Target, a rhodanese domain-containing protein from Boreoeutheria: MAGEPTVSLPELRSLLASGRARLFDVRSREEAAAGTIPGALNIPVSELESALQMEPAAFKALYSAEKPKLEENLIFFCQIGKRGLQATQLAQRLGYKGYGLLAGRW

Starting binder, a 75-residue minibinder: MERKRLVRRVPEPGDLSLDELRAAMRRAMRLYREDGRFYALESFEVRRDPEDGTVELIFDYRPVTEAEYRALAAQ

This is the structural model for those sequences.
């Protein structure tokens, strides 16, 4: 737990300004539809492994966004840590640079 | 264990034929897991919405054991 990377909202804004970070909301579609962080792409954690392994054209068709590149920093939001931790570990297992976002209240 | 249907509504892909879309979705979504449950894709269907240029992607999954899931993933 203590060894997993996380970022705060101010740190997220700095990373996004660098142009090398992608923000993902790994909550359910229902949760994301009720409101999410601007700029986040909703990919429920249950779909994330398939999403990161699929061909870029399939990713774009399914999520209406470009598939992330391996050199990009992937930042995962879920409000409370378990799904964010799961997503971070999954992305790291697939060779991505994964970080959790501990947004608290937003 | 119950079968699971996933439905996704997306803009019609401009750079894929219908056959390419079907093949890509069957490859990309052939296995699915959620909340400690495991699924294998049984069928996939695309339906067009005549009103607005979107398509429905319909995935029907059968439940499988974790052992079967891992065996399928190794293929």
């Amino acid at each position: 737990m203590a060894g997993e990377p996380t970022v705060s909202l101010p740190e997220l804004r700095s990373l996004l300004a660098s142009g090398r970070a992608r923000l993902f909301d790994v909550r359910s579609r229902e949760e994301a539809a009720a409101g999410t962080i601007p700029g986040a792409l909703n990919i429920p954690v249950s779909e994330l492994e398939s999403a990161l392994q699929m061909e870029p054209a399939a990713f774009k068709a399914l999520y209406s966004a470009e598939k992330p590149k391996l050199e990009e920093n992937l930042i995962f939001f879920c409000q409370i840590g378990k799904r964010g931790l799961q997503a971070t570990q999954l992305a790291q297992r697939l060779g991505y640079k994964g970080y959790g976002l501990l947004a608290g209240r937003w | 264990m119950e079968r699971k249907r996933l439905v996704r509504r997306v803009p019609e892909p401009g750079d894929l034929s219908l056959d390419e879309l079907r093949a890509a979705m069957r490859r990309a979504m052939r296995l699915y897991r959620e909340d400690g449950r495991f699924y294998a894709l049984e069928s996939f269907e695309v339906r067009r919405d005549p009103e607005d240029g979107t398509v429905e992607l319909i995935f029907d999954y059968r439940p499988v054991t974790e052992a079967e899931y891992r065996a399928l993933a190794a293929q």

The site runs mainly from target Ser46 to Ser64, across helices and loops. At the outset, binder Arg8 forms a salt bridge with target Glu47, while binder Val10, Met25, Ala28 and Glu34 rest against target Leu62, Ala58, Met54 and Ser46, respectively. All structures and outcomes here are computed, not measured, and real binding may differ.

## Mutant 1

Does p.Leu21Lys undermine what the starting design does well?

Result: Yes, predicted binding suffers badly. Leu21, in the binder's first helix, grazes target Ala61, and with lysine no reliable pose emerges. A charge may be unwelcome in this nonpolar spot.

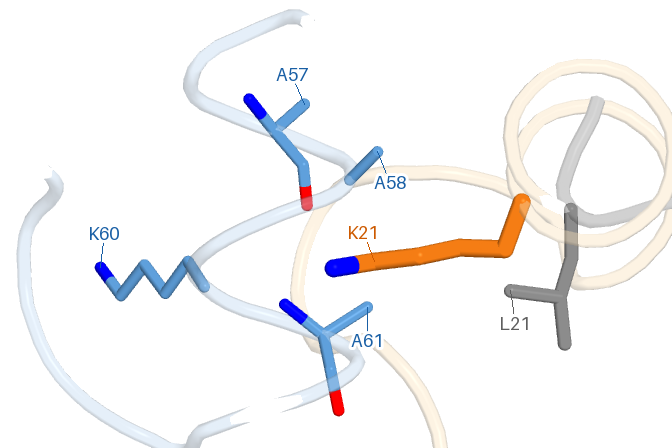
p.Leu21Lys overlaid on the earlier pose near target Ala57, Ala58, Lys60 and Ala61, with the old side chain gray, the new one orange and target residues blue. These views use one predicted model apiece and draw its polar contacts as dashes; the description keeps to bonds found in a majority of the models.

## Mutant 2

Does p.Pro11Ser impair binding?

Result: Yes, predicted binding is impaired. Pro11, on the binder's first strand, only brushes target Ser64, yet serine leaves the placement uncertain. Proline's ring may usefully stiffen the backbone.

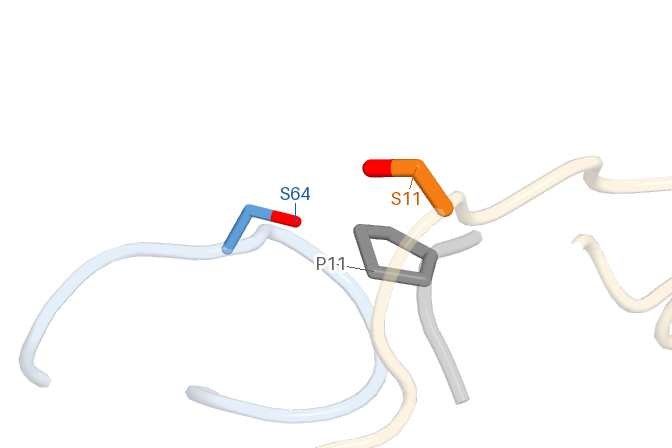
p.Pro11Ser beside target Ser64.

## Mutant 3

After p.Val10Leu, does the binder hold on more or less avidly?

Result: Less avidly, the prediction suggests. Val10, on the same strand, sits against target Leu62, whereas leucine yields no dependable complex. Both are hydrophobic, so shape probably matters.

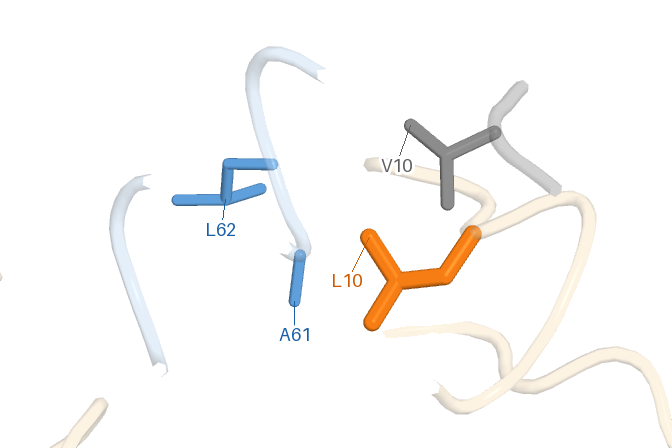
p.Val10Leu near target Ala61 and Leu62.

## Mutant 4

Does p.Leu21Phe bring about stronger binding?

Result: No, predicted binding weakens sharply. Leucine's light touch on target Ala61 gives way to an unresolved pose. With lysine also disfavored, leucine's particular fit seems important, perhaps within the binder's own fold.

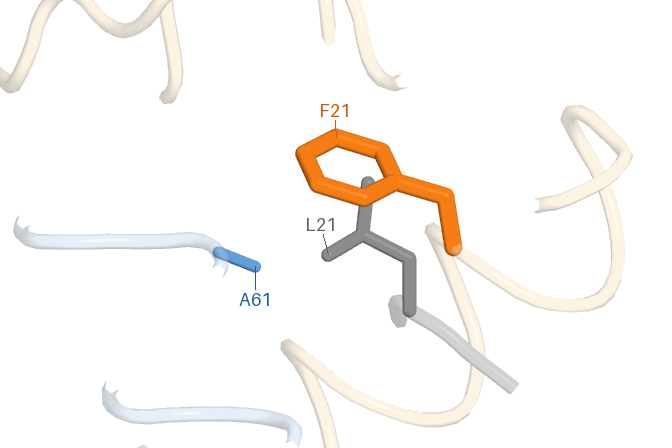
p.Leu21Phe beside target Ala61.

## Mutant 5

Could p.Arg27Tyr weaken the interaction?

Result: Yes, a large loss is expected. Arg27, in the binder's first helix, just reaches target Glu55, and the tyrosine mutant finds no convincing pose. Removing a positive charge near that carboxylate may be the cost.

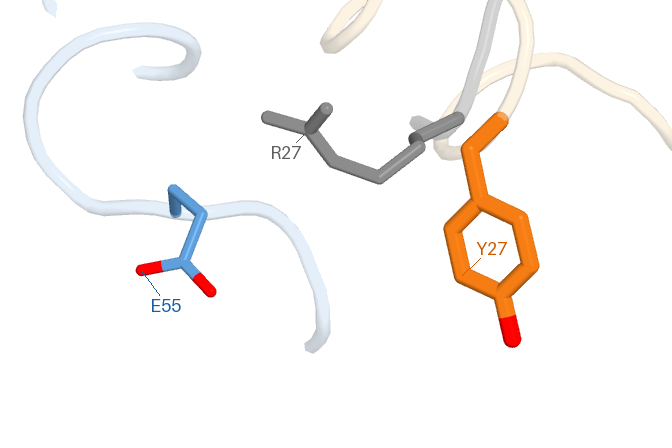
p.Arg27Tyr beside target Glu55.

## Mutant 6

Does p.Val10Lys undermine the starting design's hold?

Result: Yes, the modelled hold is poorer. Lysine trades valine's contact with target Leu62 for packing and a backbone hydrogen bond at target Ala61. Binder Leu16 also meets target Ala57, and binder Met25 and Met29 meet Leu62. These gains apparently cannot replace valine's fit, so the starting design stays.

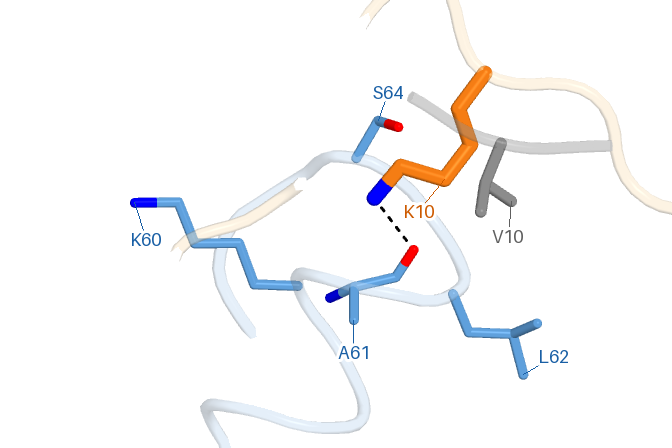
p.Val10Lys among target Lys60, Ala61, Leu62 and Ser64.

## Mutant 7

Does p.Ala28Gly impair binding?

Result: No, it improves predicted binding and is carried forward. Ala28, late in the binder's first helix, presses on target Met54, while glycine merely skims Met54 and Ser50. However, binder Met29 now lies against target Met54 and Leu62, and the backbone of binder Leu31 hydrogen-bonds to target Ser50. Glycine's small size and flexibility may let its neighbors settle closer.

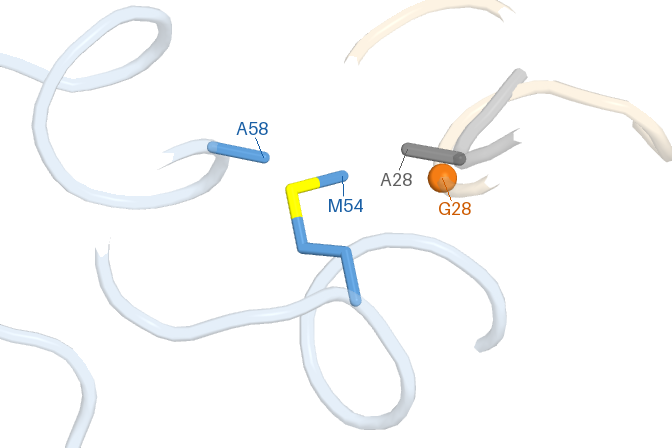
p.Ala28Gly near target Met54 and Ala58.

## Mutant 8

After p.Ala24Phe with p.Glu34Lys, is binding more or less avid?

Result: Far less avid, by prediction. Beforehand, binder Ala24 in the first helix touches target Ala58, and Glu34 on the second strand touches target Ser46. Afterward, no pose is trustworthy. Crowding by the ring and charge reversal are both plausible causes, which this mutant cannot separate.

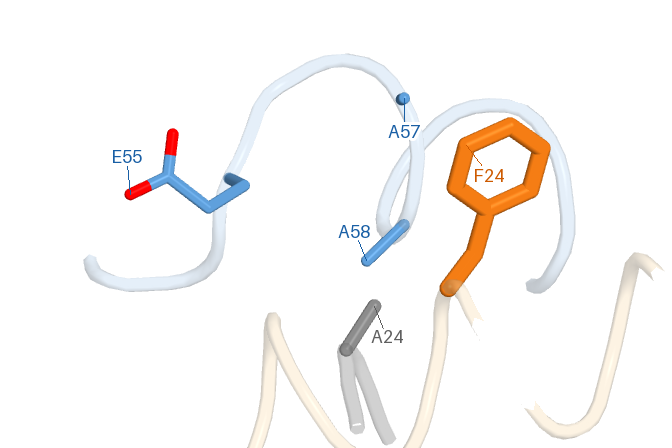
p.Ala24Phe near target Glu55, Ala57 and Ala58.

## Mutant 9

Does p.Arg33Leu bring stronger binding than the best design so far?

Result: Yes, stronger binding is predicted, and the mutation stays. Arg33, on the second strand, has only glancing contact with target Ser46 and Glu49, whereas Leu33 forms a backbone-to-backbone hydrogen bond with Ser46. Binder Met29 gains packing with target Glu47, and binder Leu31 with target Glu49, although binder Glu34 leaves Ser46. Leucine probably helps by repositioning the strand, since its side chain takes no part in that bond.

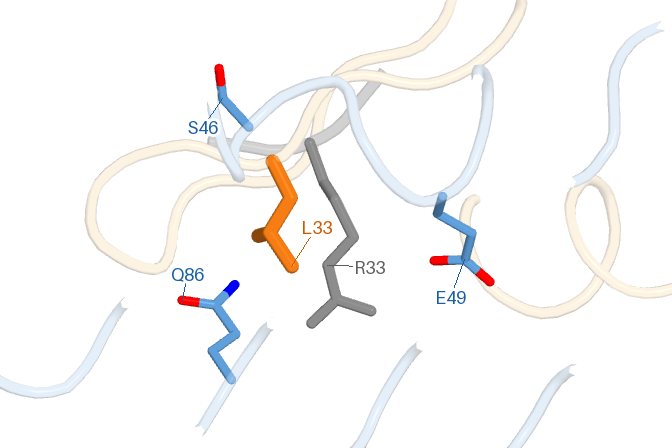
p.Arg33Leu near target Ser46, Glu49 and Gln86.

## Mutant 10

Could p.Val7Ile weaken the interaction?

Result: Unlikely, as predicted binding stays similar. At this first-strand position, neither residue keeps in contact with the target, and the similar side chains seem interchangeable. Valine remains.

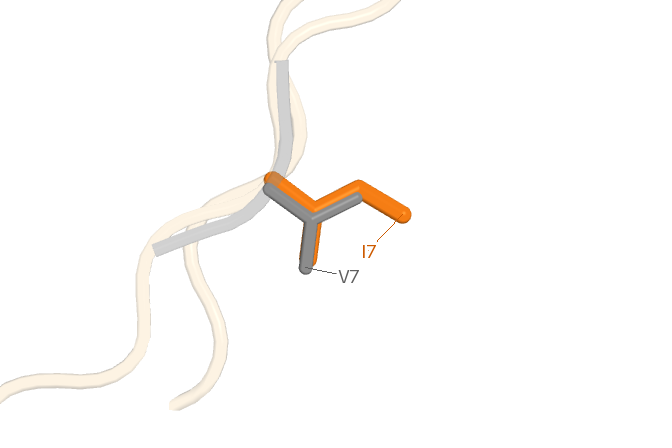
p.Val7Ile, with no target residue close enough to draw.

## Mutant 11

Do p.Tyr32Leu and p.Phe44Asn together undermine the best design so far?

Result: No, they build on its predicted binding, and both are kept. On the second strand, Tyr32 packs against and hydrogen-bonds to target Ser46. Leucine gives up the bond but fits against both Ser46 and Glu47. Binder position 44, on the third strand, has no lasting target contact either way.

Binder Met25 picks up target Leu62 and binder Glu34 regains Ser46, while binder Pro13 and Leu31 lose packing with target Ala61 and Glu49, respectively. A snugger fit may explain the gain, but neither mutation can be credited alone.

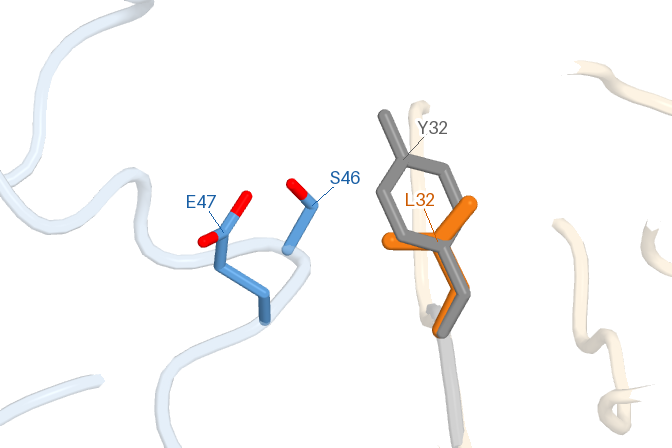
p.Tyr32Leu beside target Ser46 and Glu47.

## Mutant 12

Does p.Glu34Lys alone impair binding?

Result: Yes, predicted binding is severely impaired. Glutamate rests on target Ser46, and lysine leaves no credible pose. It may thus have sufficed to harm mutant 8. Since mutant 9 improves without this contact, the reversed charge is a likelier cause than lost packing.

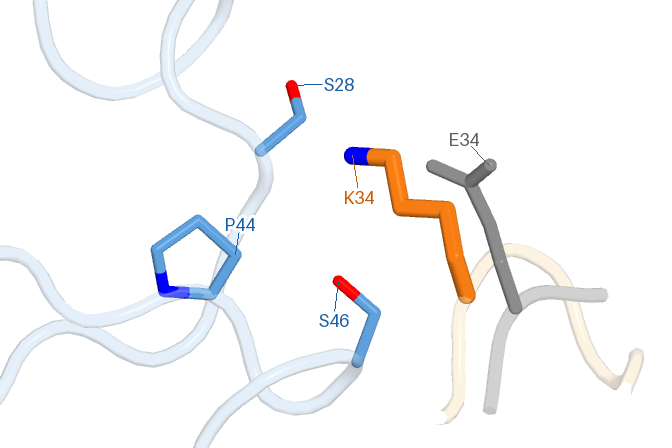
p.Glu34Lys overlaid on the earlier pose near target Ser28, Pro44 and Ser46.

## Mutant 13

After p.Met25Leu, does the binder bind more or less avidly?

Result: Apparently neither, as modelled binding looks unchanged. From the first helix, methionine spans target Ala58 and Leu62, while leucine keeps only Leu62. That hydrophobic contact may be enough. Methionine is retained.

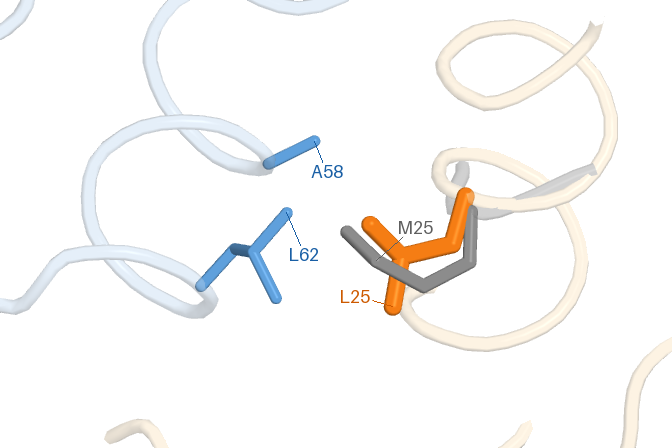
p.Met25Leu near target Ala58 and Leu62.

## Mutant 14

Does p.Tyr61Phe bring about stronger binding?

Result: Yes, stronger binding is expected, and the mutation is adopted. Binder position 61, on the fourth strand, makes no consistent target contact with or without its hydroxyl. Elsewhere, the backbone of binder Arg30 gains a hydrogen bond to target Ser50, while binder Met29 leaves target Met54 and Leu62. The effect seems indirect, perhaps through the binder's internal packing.

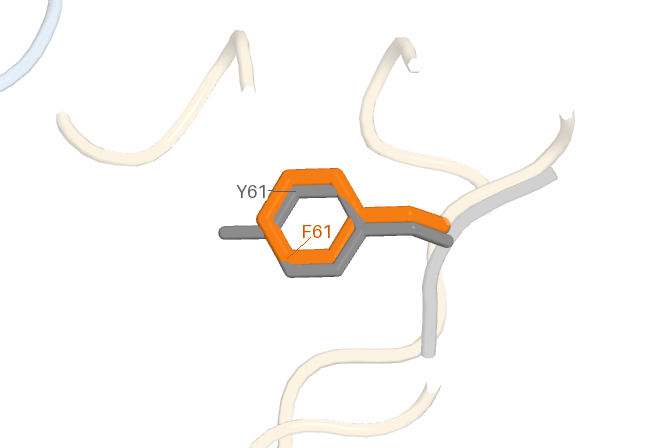
p.Tyr61Phe, with no target residue near enough to show.

## Mutant 15

Could p.Val10Ile with p.Asp52Arg weaken the interaction?

Result: Unlikely, since the prediction stays about level. Isoleucine preserves valine's contact with target Leu62 and adds Ala61, while binder loop position 52 stays clear of the target. Unlike leucine and lysine, isoleucine shares valine's beta branch, which may suit this strand, though the paired mutation clouds the comparison. Neither is kept.

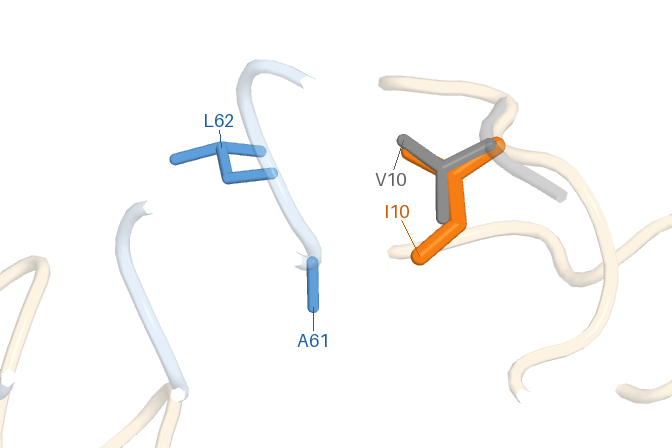
p.Val10Ile near target Ala61 and Leu62.

## Mutant 16

Does p.Ala40Val undermine the best design so far?

Result: No, it keeps pace in predicted binding, but is not adopted. Neither residue at this third-strand position steadily engages the target. Binder Leu31 regains target Glu49, and the backbone of binder Ala73 loses a hydrogen bond to target Gln53, changes that may offset each other.

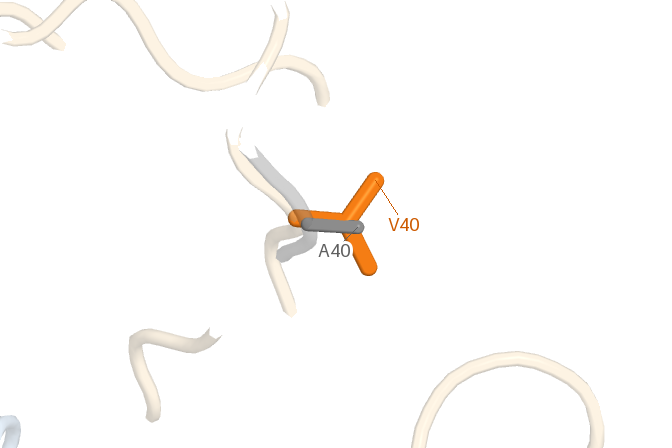
p.Ala40Val, with no target residue within drawing range.

## Mutant 17

Do p.Leu21Gln and p.Arg27Pro together impair binding?

Result: Yes, predicted binding falls steeply. Binder Leu21 brushes target Ala61 and binder Arg27 by now forms a salt bridge with target Glu55, but the mutant has no reliable pose. Glutamine makes a nonpolar position polar, while proline removes the charge and may disrupt the helix. Either could be responsible.

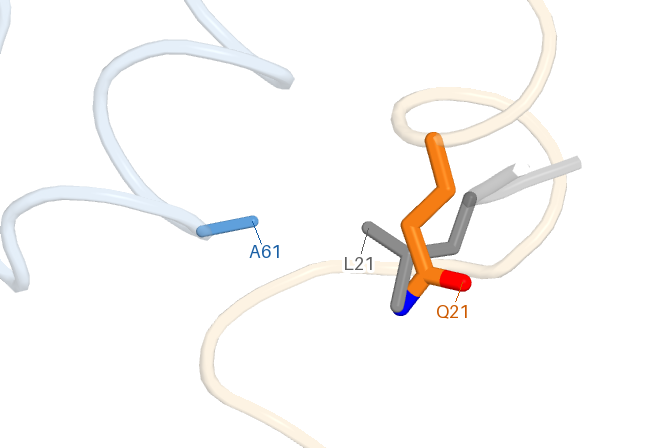
p.Leu21Gln overlaid on the earlier pose beside target Ala61.

## What the target wants

The best design overall is mutant 14, carrying p.Ala28Gly, p.Tyr32Leu, p.Arg33Leu, p.Phe44Asn and p.Tyr61Phe. Its interface is confidently modelled, and its predicted binding far exceeds that of the start.

Final binder: MERKRLVRRVPEPGDLSLDELRAAMRRGMRLLLEDGRFYALESNEVRRDPEDGTVELIFDFRPVTEAEYRALAAQ

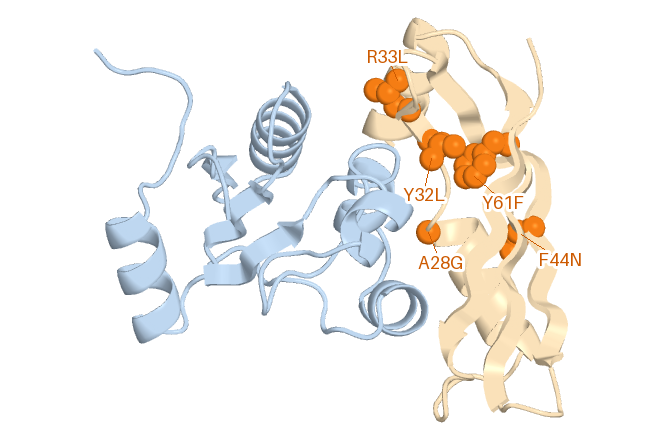
The whole final complex, with the target pale blue, the binder pale orange and side chains that differ from the start as orange spheres.

The predictions favor nonpolar cover for target Leu62, from a beta-branched residue at binder position 10 and methionine or leucine at 25. They also favor close backbone approach, with binder Arg30 and Leu31 bonding to target Ser50, and binder Leu33 to target Ser46. Glycine at 28 and leucine at 33 seem to enable this, as may phenylalanine at 61. Leucine at 32, introduced with asparagine at 44, covers target Ser46 and Glu47.

Binder Arg8 and Arg27 supply positive partners for target Glu47 and Glu55. From the second helix, binder Tyr69 and the Ala73 backbone hydrogen-bond to target Glu49 and Gln53, respectively, though neither position is mutated here.

The predictions argue against leucine or lysine at binder position 10, lysine at 34, and replacing Pro11, Leu21 or Arg27. A residue that scarcely touches this target can still matter greatly, and added contacts do not guarantee better predicted binding.